Client: The target is a bacterial protein annotated as pancreas/duodenum homeobox protein 1, possibly just one domain of it. Its sequence is: MQAPDTNTFAALFERETLDRIFPADRADRFFEALLGDPEEGAYDIRLRYNSFQNGQLLFDLELHQRPKKCLACNLTYGLPTVFARHPIINVQEVVDQIGRLLEGRGHCKGWTLGATQERSRKLHIVPLIIDWEA

The starting design, a minibinder of 85 residues, is: SPEEERRRIEFKALYVAQMLLYDYARMPGPVREQAKRKLREVAERASSERLRRGAERIVESLDRVGAEGIARLAREFLELVEEAQ

Backbone model:
């Protein structure tokens, strides 16, 4: 298989594919573990593709405010360290699944979570940065 | 299971420690009360005695010290979380 181009990556990382890799129920399980009740969670977590640049696949863990909740009140800037280590969020499994989807096009050399970015009052982003060698 | 409960409490402690370190300046009163509730659960249920006592100290101090004092306590507490894990 050939190294993917820009259009190939976008075609591989459609919303439905990424929702299978990071199902919506992971957020509920995370909040059940953290708070004792998934309905107390202030946000949904969704995996979305951003880009490929400088040898890195960039994804976003999007934190979407739930109805009648306050995302900003939940102070998301500490989450990268928590998510990176949390067995329910399980970033390593996400990276493994992305790697399997790209089998034959390269391999993962490592990953990290970037600092939380506030895109709006209702949407915060934790970047997932995958070092990739085509 | 008891091991799952232990890990749940330890991750709750990690969560609060990170929020105090990164978000304290933005922490309004209701969020501060949420943090105290989480810390009280750690103080009551963590398997590590040092972690329990660390959580108690932060609850007792949270409204009495400035941002630098809370950051120092949070860093010390994070070390206790790391030791427990």
């Amino acid at each position: 298989m050939q190294a993917p181009d820009t259009n190939t990556f976008a075609a591989l990382f459609e919303r439905e594919t990424l929702d299978r890799i990071f199902p919506a129920d992971r957020a509920d399980r995370f909040f059940e573990a953290l708070l004792g009740d998934p309905e107390e969670g202030a946000y949904d977590i969704r995996l979305r593709y951003n880009s490929f640049q400088n040898g890195q696949l960039l994804f976003d863990l999007e934190l979407h405010q739930r109805p009648k909740k306050c995302l900003a009140c939940n102070l998301t800037y500490g989450l990268p360290t928590v998510f990176a280590r949390h067995p329910i969020i399980n970033v390593q499994e996400v990276v493994d699944q992305i790697g399997r989807l790209l089998e034959g096009r390269g391999h993962c050399k490592g990953w990290t979570l970037g600092a939380t970015q506030e895109r709006s009052r209702k949407l915060h982003i934790v970047p997932l940065i995958i070092d990739w060698e085509a | 299971s008891p091991e799952e409960e232990r890990r749940r409490i330890e991750f709750k402690a990690l969560y609060v420690a990170q929020m105090l370190l990164y978000d304290y300046a933005r922490m309004p009163g209701p969020v501060r009360e949420q943090a105290k509730r989480k810390l009280r659960e750690v103080a009551e249920r963590a398997s590590s005695e040092r972690l329990r006592r660390g959580a108690e100290r932060i609850v007792e101090s949270l409204d009495r010290v400035g941002a630098e004092g809370i950051a120092r306590l949070a860093r010390e507490f994070l070390e206790l979380v790391e030791e427990a894990q």

What does the site look like?

Consultant: Every structure and binding change here comes from computation, with nothing measured. The binder's first helix lies across a largely hydrophobic patch. Binder Y15 meets target L34, L79 and V82, while binder F11 rests against target R85, H86 and P87. At one end, binder R8 and K12 reach target A33 and L34. At the other, binder M19, Y22, D23 and M27 gather around the target stretch from L75 to G78.

Client: Which way does affinity move with E82→W in the binder's fourth helix?

Consultant: Downward, by prediction. Binder E82 forms a salt bridge with target R85, which tryptophan cannot replace. The candidate has no reliable pose, so blaming the lost charge pair is tentative.

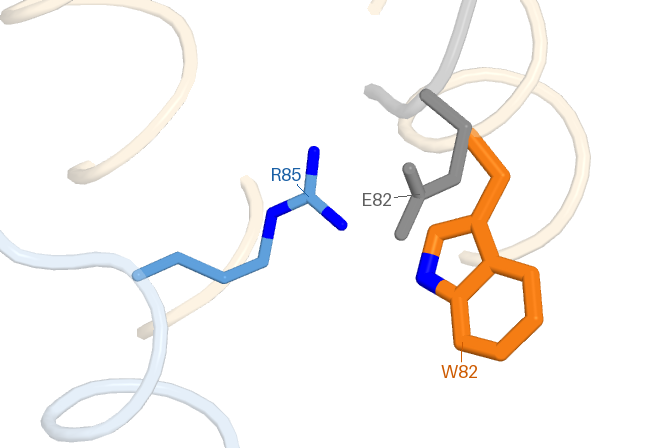
E82→W beside target R85, with the old side chain in gray, the new one in orange and target residues in blue. These views use one predicted model apiece and draw its polar contacts as dashes; some don't hold up in repeat predictions, and the text doesn't count them.

Client: Which binds more tightly, the Q18→N candidate or the working design?

Consultant: Neither; their predicted affinities look equivalent. From the first helix, both amides touch target G78, T81 and V82, so a slightly shorter side chain seems sufficient. Q18 stays.

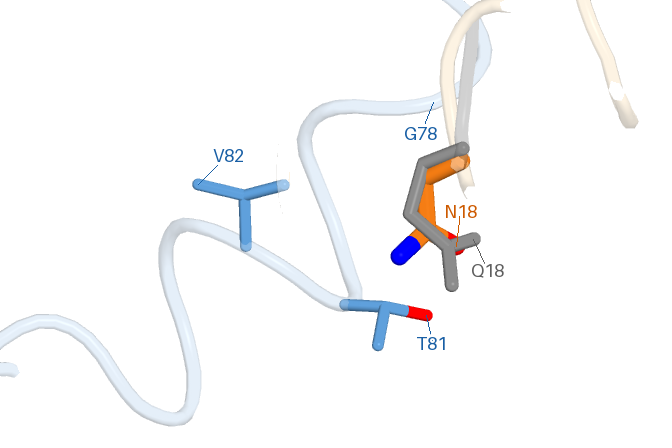
Q18→N with target G78, T81 and V82.

Client: Is M27→Y, in the loop after the first helix, harmful or helpful?

Consultant: Helpful, with a large predicted gain. Methionine touches target L75, whereas tyrosine covers both L75 and A72. Binder D23 also gains a hydrogen bond to the backbone of target T76, though binder L14 loses target R85. The broad, rigid ring probably buries this hydrophobic edge better. Y27 joins the working design.

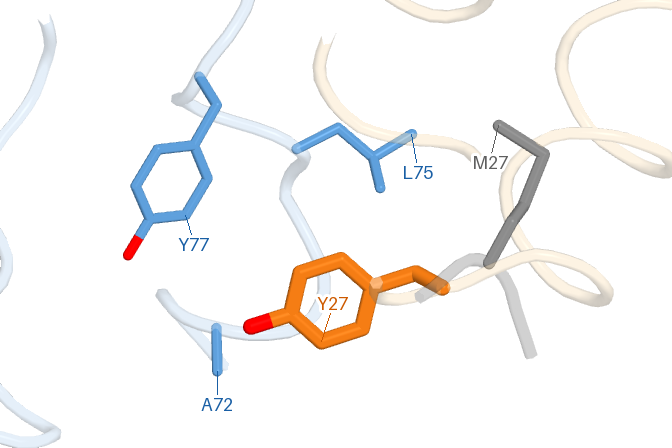
M27→Y with target A72, L75 and Y77.

Client: Where does D23→E land relative to the working design?

Consultant: On par in predicted binding. Near the end of the first helix, aspartate touches target L75 and Y77 and hydrogen-bonds to the backbone of T76, Y77 and G78. Glutamate keeps only the L75 contact and the T76 bond, while nearby binder contacts reshuffle. The full set of bonds may be dispensable. D23 stays for now.

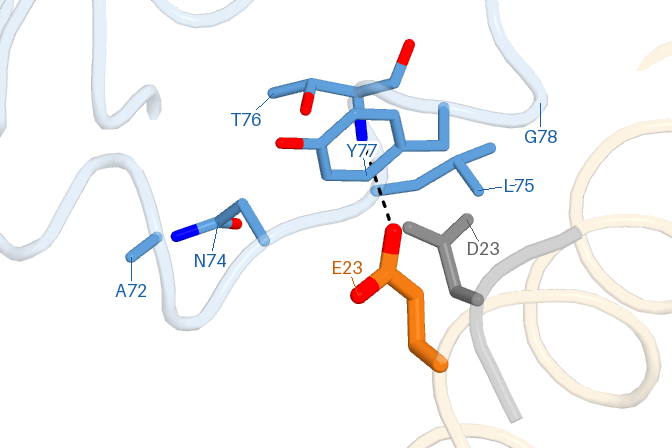
D23→E with target L75, T76, Y77 and G78.

Client: What does F11→Y do to affinity?

Consultant: The predicted affinity stays put. Both rings sit against target R85, H86 and P87, and tyrosine adds a hydrogen bond to the R85 backbone. That bond may only repay the cost of taking a hydroxyl out of water. We keep F11.

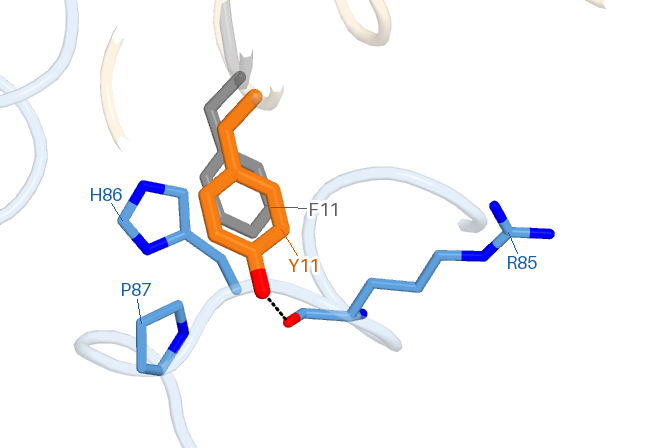
F11→Y with target R85, H86 and P87.

Client: Compare K12→W with the working design. Which binds better?

Consultant: The working design is predicted to. In it, this first-helix lysine only grazes target L34, while tryptophan leans against L34 and L35. The extra contact does not pay, perhaps because a flexible, charged side chain suits this edge better than a ring.

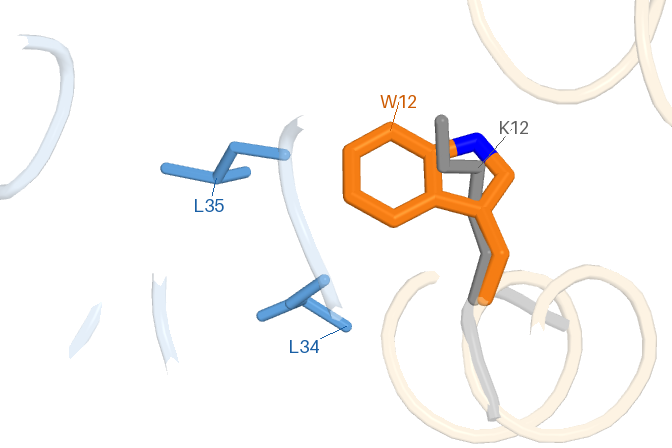
K12→W with target L34 and L35.

Client: Does L14→E hurt or help?

Consultant: It hurts badly, in the prediction. Binder L14 lies against target V82. Glutamate trades that for a salt bridge with target R85, while binder F11 and E82 both lose their hold on R85. It apparently takes the arginine from existing partners and sacrifices a hydrophobic contact too. L14 stays.

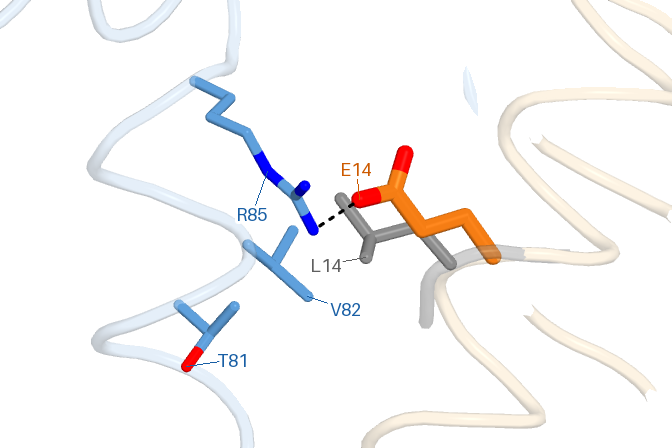
L14→E with target T81, V82 and R85.

Client: Where does Q18→Y place?

Consultant: Far below the working design in predicted binding. Tyrosine keeps glutamine's contacts with target T81 and V82 but loses G78. Binder F11 also comes away from target R85 and P87, and binder L14 from target V82. Since asparagine is tolerated, the ring is probably too bulky and pries the helix off the surface.

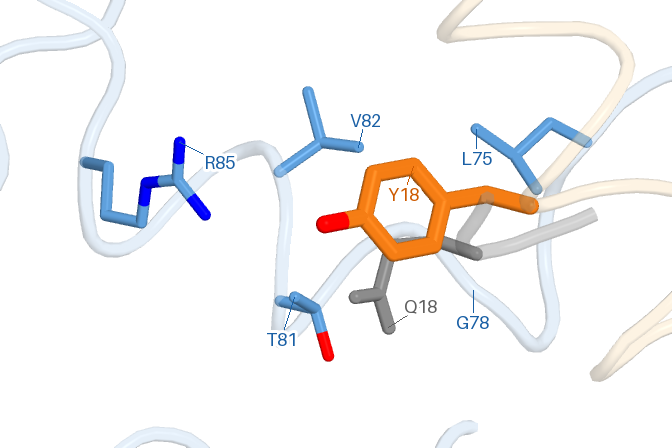
Q18→Y with target G78, T81 and V82.

Client: Which direction does affinity take with K38→L, in the second helix?

Consultant: Sharply upward, as modelled. Lysine skims target L35, and leucine skims both L34 and L35. Elsewhere, binder R8 gains a hydrogen bond to the backbone of target A33, binder L14 reaches target R85, and binder Y27 reaches target C73. Leucine plausibly suits these hydrophobic neighbours and helps the binder settle, although its light contacts alone hardly explain so large a gain. L38 is carried forward.

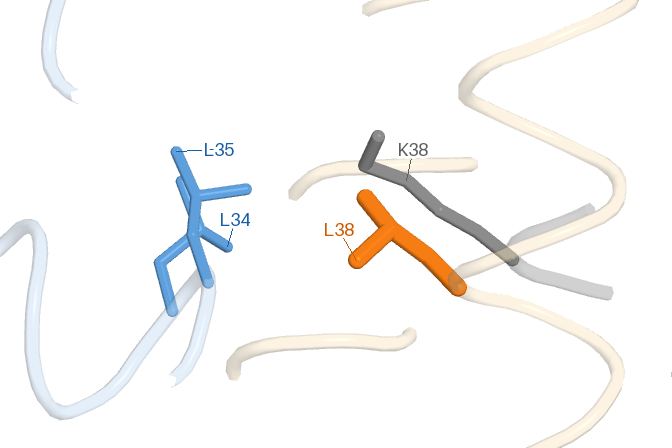
K38→L with target L34 and L35.

Client: Which is the tighter binder, I58→L or the working design?

Consultant: Neither, by prediction. This third-helix position makes no lasting contact with the target as either residue, and the swap conserves size and hydrophobicity. I58 remains.

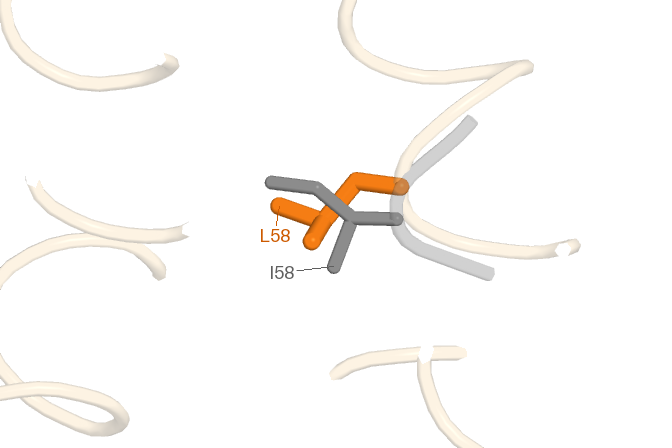
I58→L, with no target residue near enough to draw.

Client: Is E60→R harmful or helpful?

Consultant: Neither, going by the computed binding. It also lies in the third helix, and neither side chain engages the target, which probably explains why reversing the charge matters so little. E60 remains.

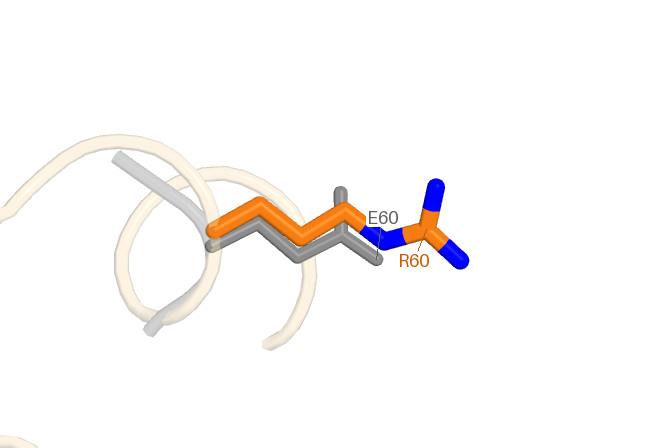
E60→R, with no target residue close enough to show.

Client: Where does D23→V land?

Consultant: Above the working design in predicted affinity. Valine gives up aspartate's Y77 contact and its bonds to the target backbone, and instead nestles against target C73 and L75. The first helix's contacts shift too: binder L14 trades target R85 for T81, binder Q18 trades target V82 for L75, and binder Y15 loses target L79. With glutamate making no difference, I infer that a small hydrophobic group serves better here than a carboxylate, which is costly to bury. V23 enters the working design.

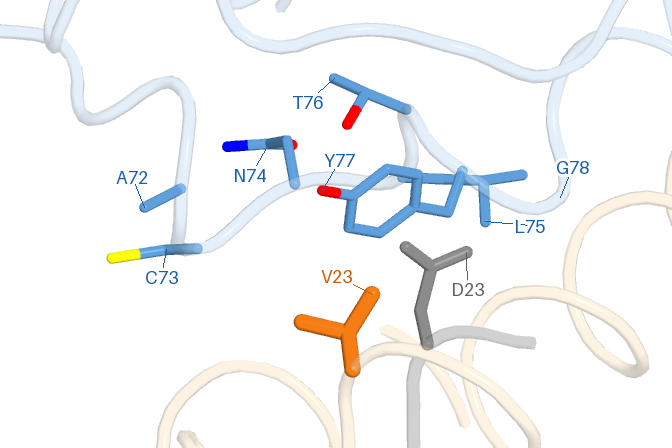
D23→V with target C73, L75, T76, Y77 and G78.

Client: How does affinity move with R37→E?

Consultant: It is expected to go nowhere. This second-helix arginine forms a salt bridge with target E40. Glutamate makes no lasting contact, while binder Q18 gains a hydrogen bond to target T81. Either the bridge is worth little or the new bond offsets its loss. R37 stays.

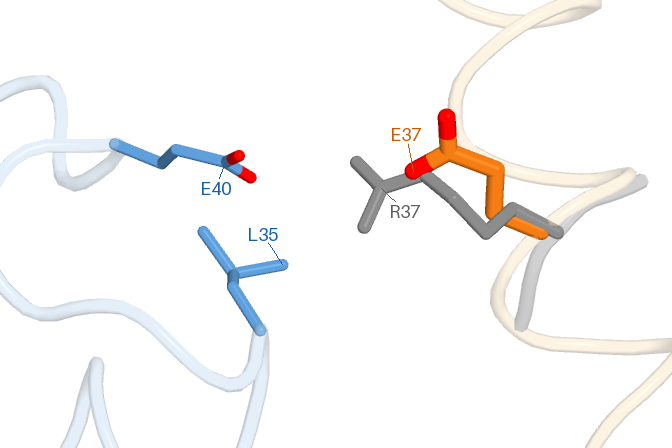
R37→E with target L35 and E40.

Client: Between Y22→R and the working design, which holds the target more tightly?

Consultant: The working design, according to the model. Binder Y22 lies against target Y77 and G78. Arginine keeps those contacts and adds L75, but binder Q18 loses its hydrogen bond to the G78 backbone. A ring probably matches this surface better than a charged chain.

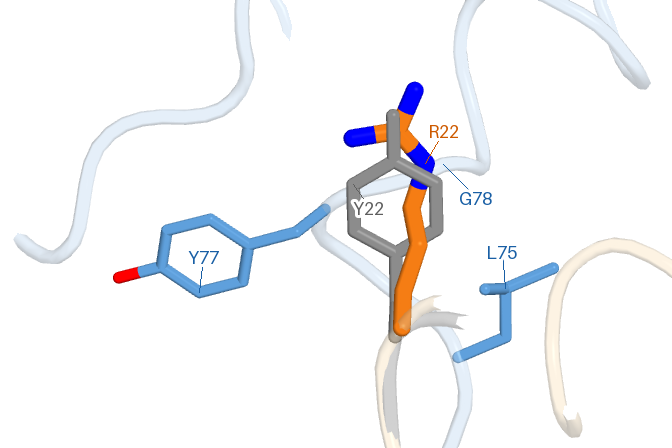
Y22→R with target L75, Y77 and G78.

Client: Is V31→W a help or a harm?

Consultant: A large harm to predicted binding. In the second helix, valine just brushes target C73, and tryptophan finds no lasting contact. Binder Q18 loses target L75 and its G78 bond, and binder L14 loses target T81, though binder Y15, Q18 and R26 pick up other contacts. The bulk seems to change how the binder sits. V31 is retained.

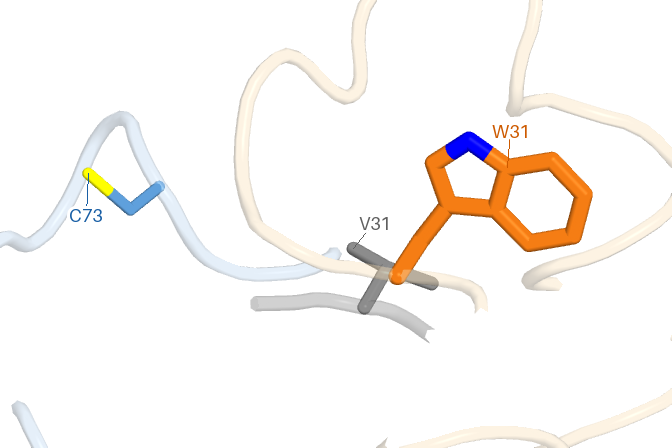
V31→W with target C73.

Client: Where does K12→H stand against the working design?

Consultant: Below it, by prediction. In the current working design, lysine hydrogen-bonds to the backbone of target L34. Histidine touches L34 but bonds to the A33 backbone, and binder R8 loses its own bond there. Binder Q18 loses its G78 bond, and binder L38 shifts from target L35 to L34. The shorter ring seems to disrupt an arrangement that lysine supports.

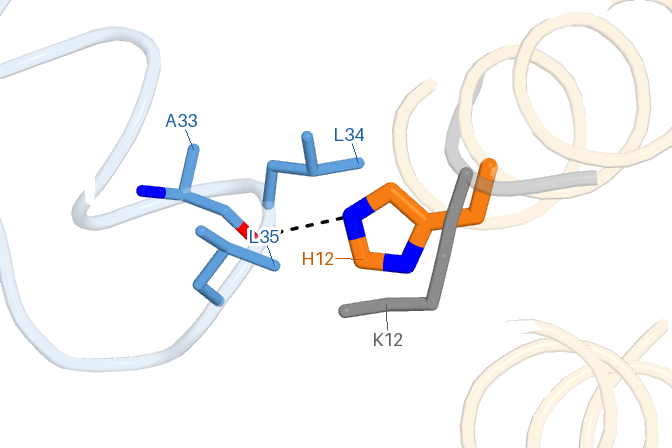
K12→H with target A33, L34 and L35.

Client: And which way does affinity go with K12→F?

Consultant: Steeply downward, in the model. Phenylalanine touches target L34 but cannot supply lysine's hydrogen bond. Binder R8 loses target A33 altogether, and binder Q18 loses its G78 bond. Every ring tried here fares worse, suggesting a need for a slender, flexible donor. K12 stays.

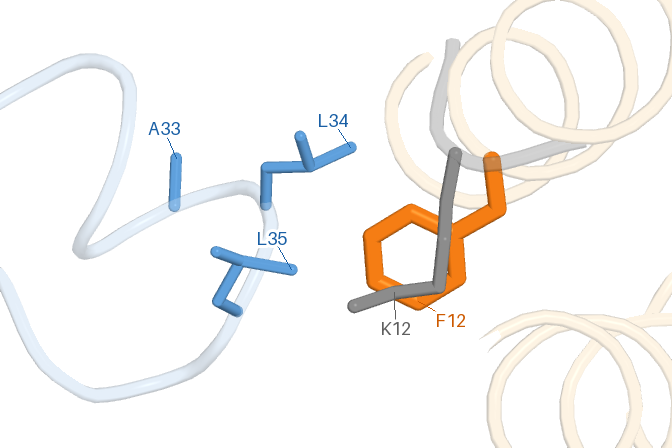
K12→F with target A33, L34 and L35.

Client: Which binds more tightly, L38→Y or the working design?

Consultant: The working design, by a wide predicted margin. Both side chains touch target L35. With tyrosine, binder E82 regains its salt bridge with target R85, but binder R8 loses its A33 bond. These changes only partly explain the drop. As leucine also beats lysine, the position appears to favor a moderately sized, nonpolar residue.

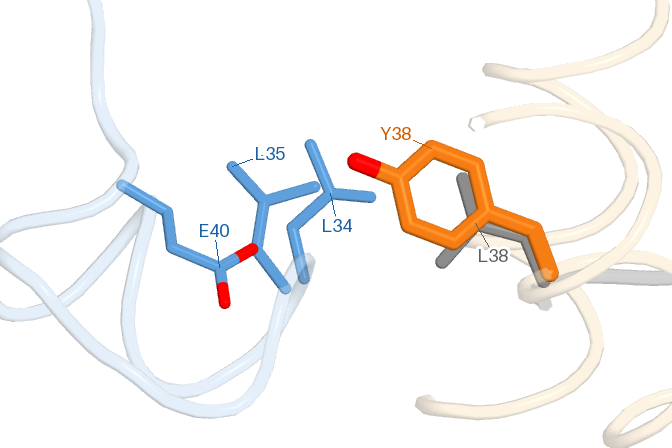
L38→Y with target L34, L35 and E40.

Client: Is Y15→Q harmful or helpful?

Consultant: Very harmful, the prediction says. Glutamine touches the same target residues as tyrosine: F30, L34, L75 and V82. But a smaller, polar amide probably fills this hydrophobic pocket poorly. The bonds from binder R8 and Q18 to the target backbone vanish, as does binder L14's contact with target T81, although binder E82 pairs with target R85 again. Y15 stays.

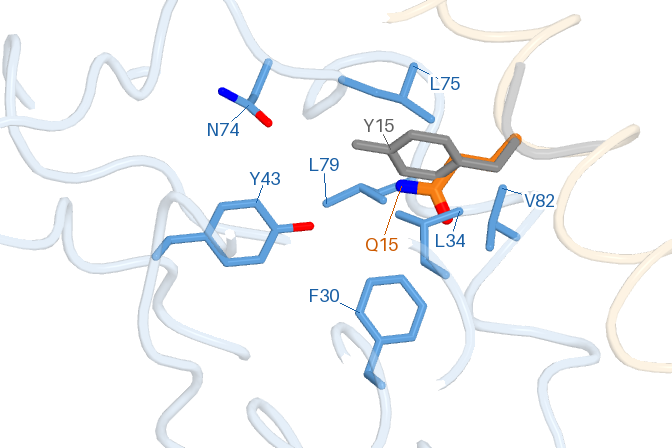
Y15→Q with target F30, L34, L75 and V82.

Client: Which design comes out best overall?

Consultant: The one carrying D23→V/M27→Y/K38→L. It is predicted to bind far better than the starting design, with a confidently modelled interface. Its sequence is: SPEEERRRIEFKALYVAQMLLYVYARYPGPVREQAKRLLREVAERASSERLRRGAERIVESLDRVGAEGIARLAREFLELVEEAQ

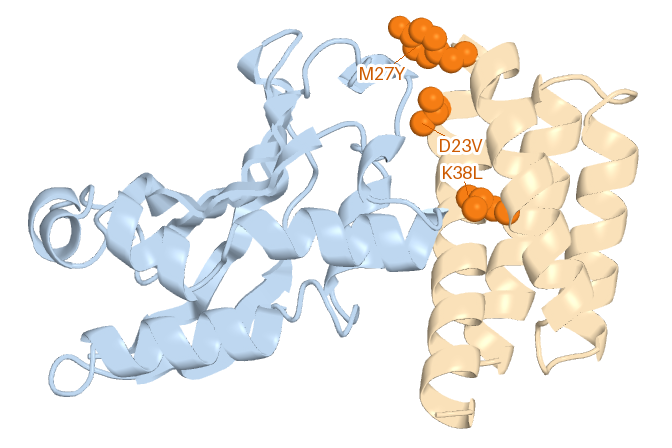
The final complex, with the target in pale blue, the binder in pale orange and side chains that differ from the start as orange spheres.

Client: So what does this target want from a binder?

Consultant: The predictions favor a hydrophobic face on the binder's first helix. That means tyrosine at 15 in the pocket of target F30, L34, L75 and V82, leucine at 14 against target T81 and V82, and rings at 11 and 22. Position 18 takes a modest amide, either glutamine or asparagine.

Around target A72, C73 and L75, they favor valine at binder position 23 and tyrosine at 27. At the other end, they favor leucine at 38 beside target L35, with binder K12 and R8 bonding to the target backbone at L34 and A33. Binder positions 37, 58 and 60 tolerate the substitutions tried.

The predictions argue against rings at binder position 12, bulky aromatics at 18, 31 and 38, glutamate at 14, glutamine at 15, arginine at 22 and, less certainly, tryptophan at 82. An added contact or salt bridge is no guarantee of better predicted binding, especially when it costs the neighbouring residues theirs.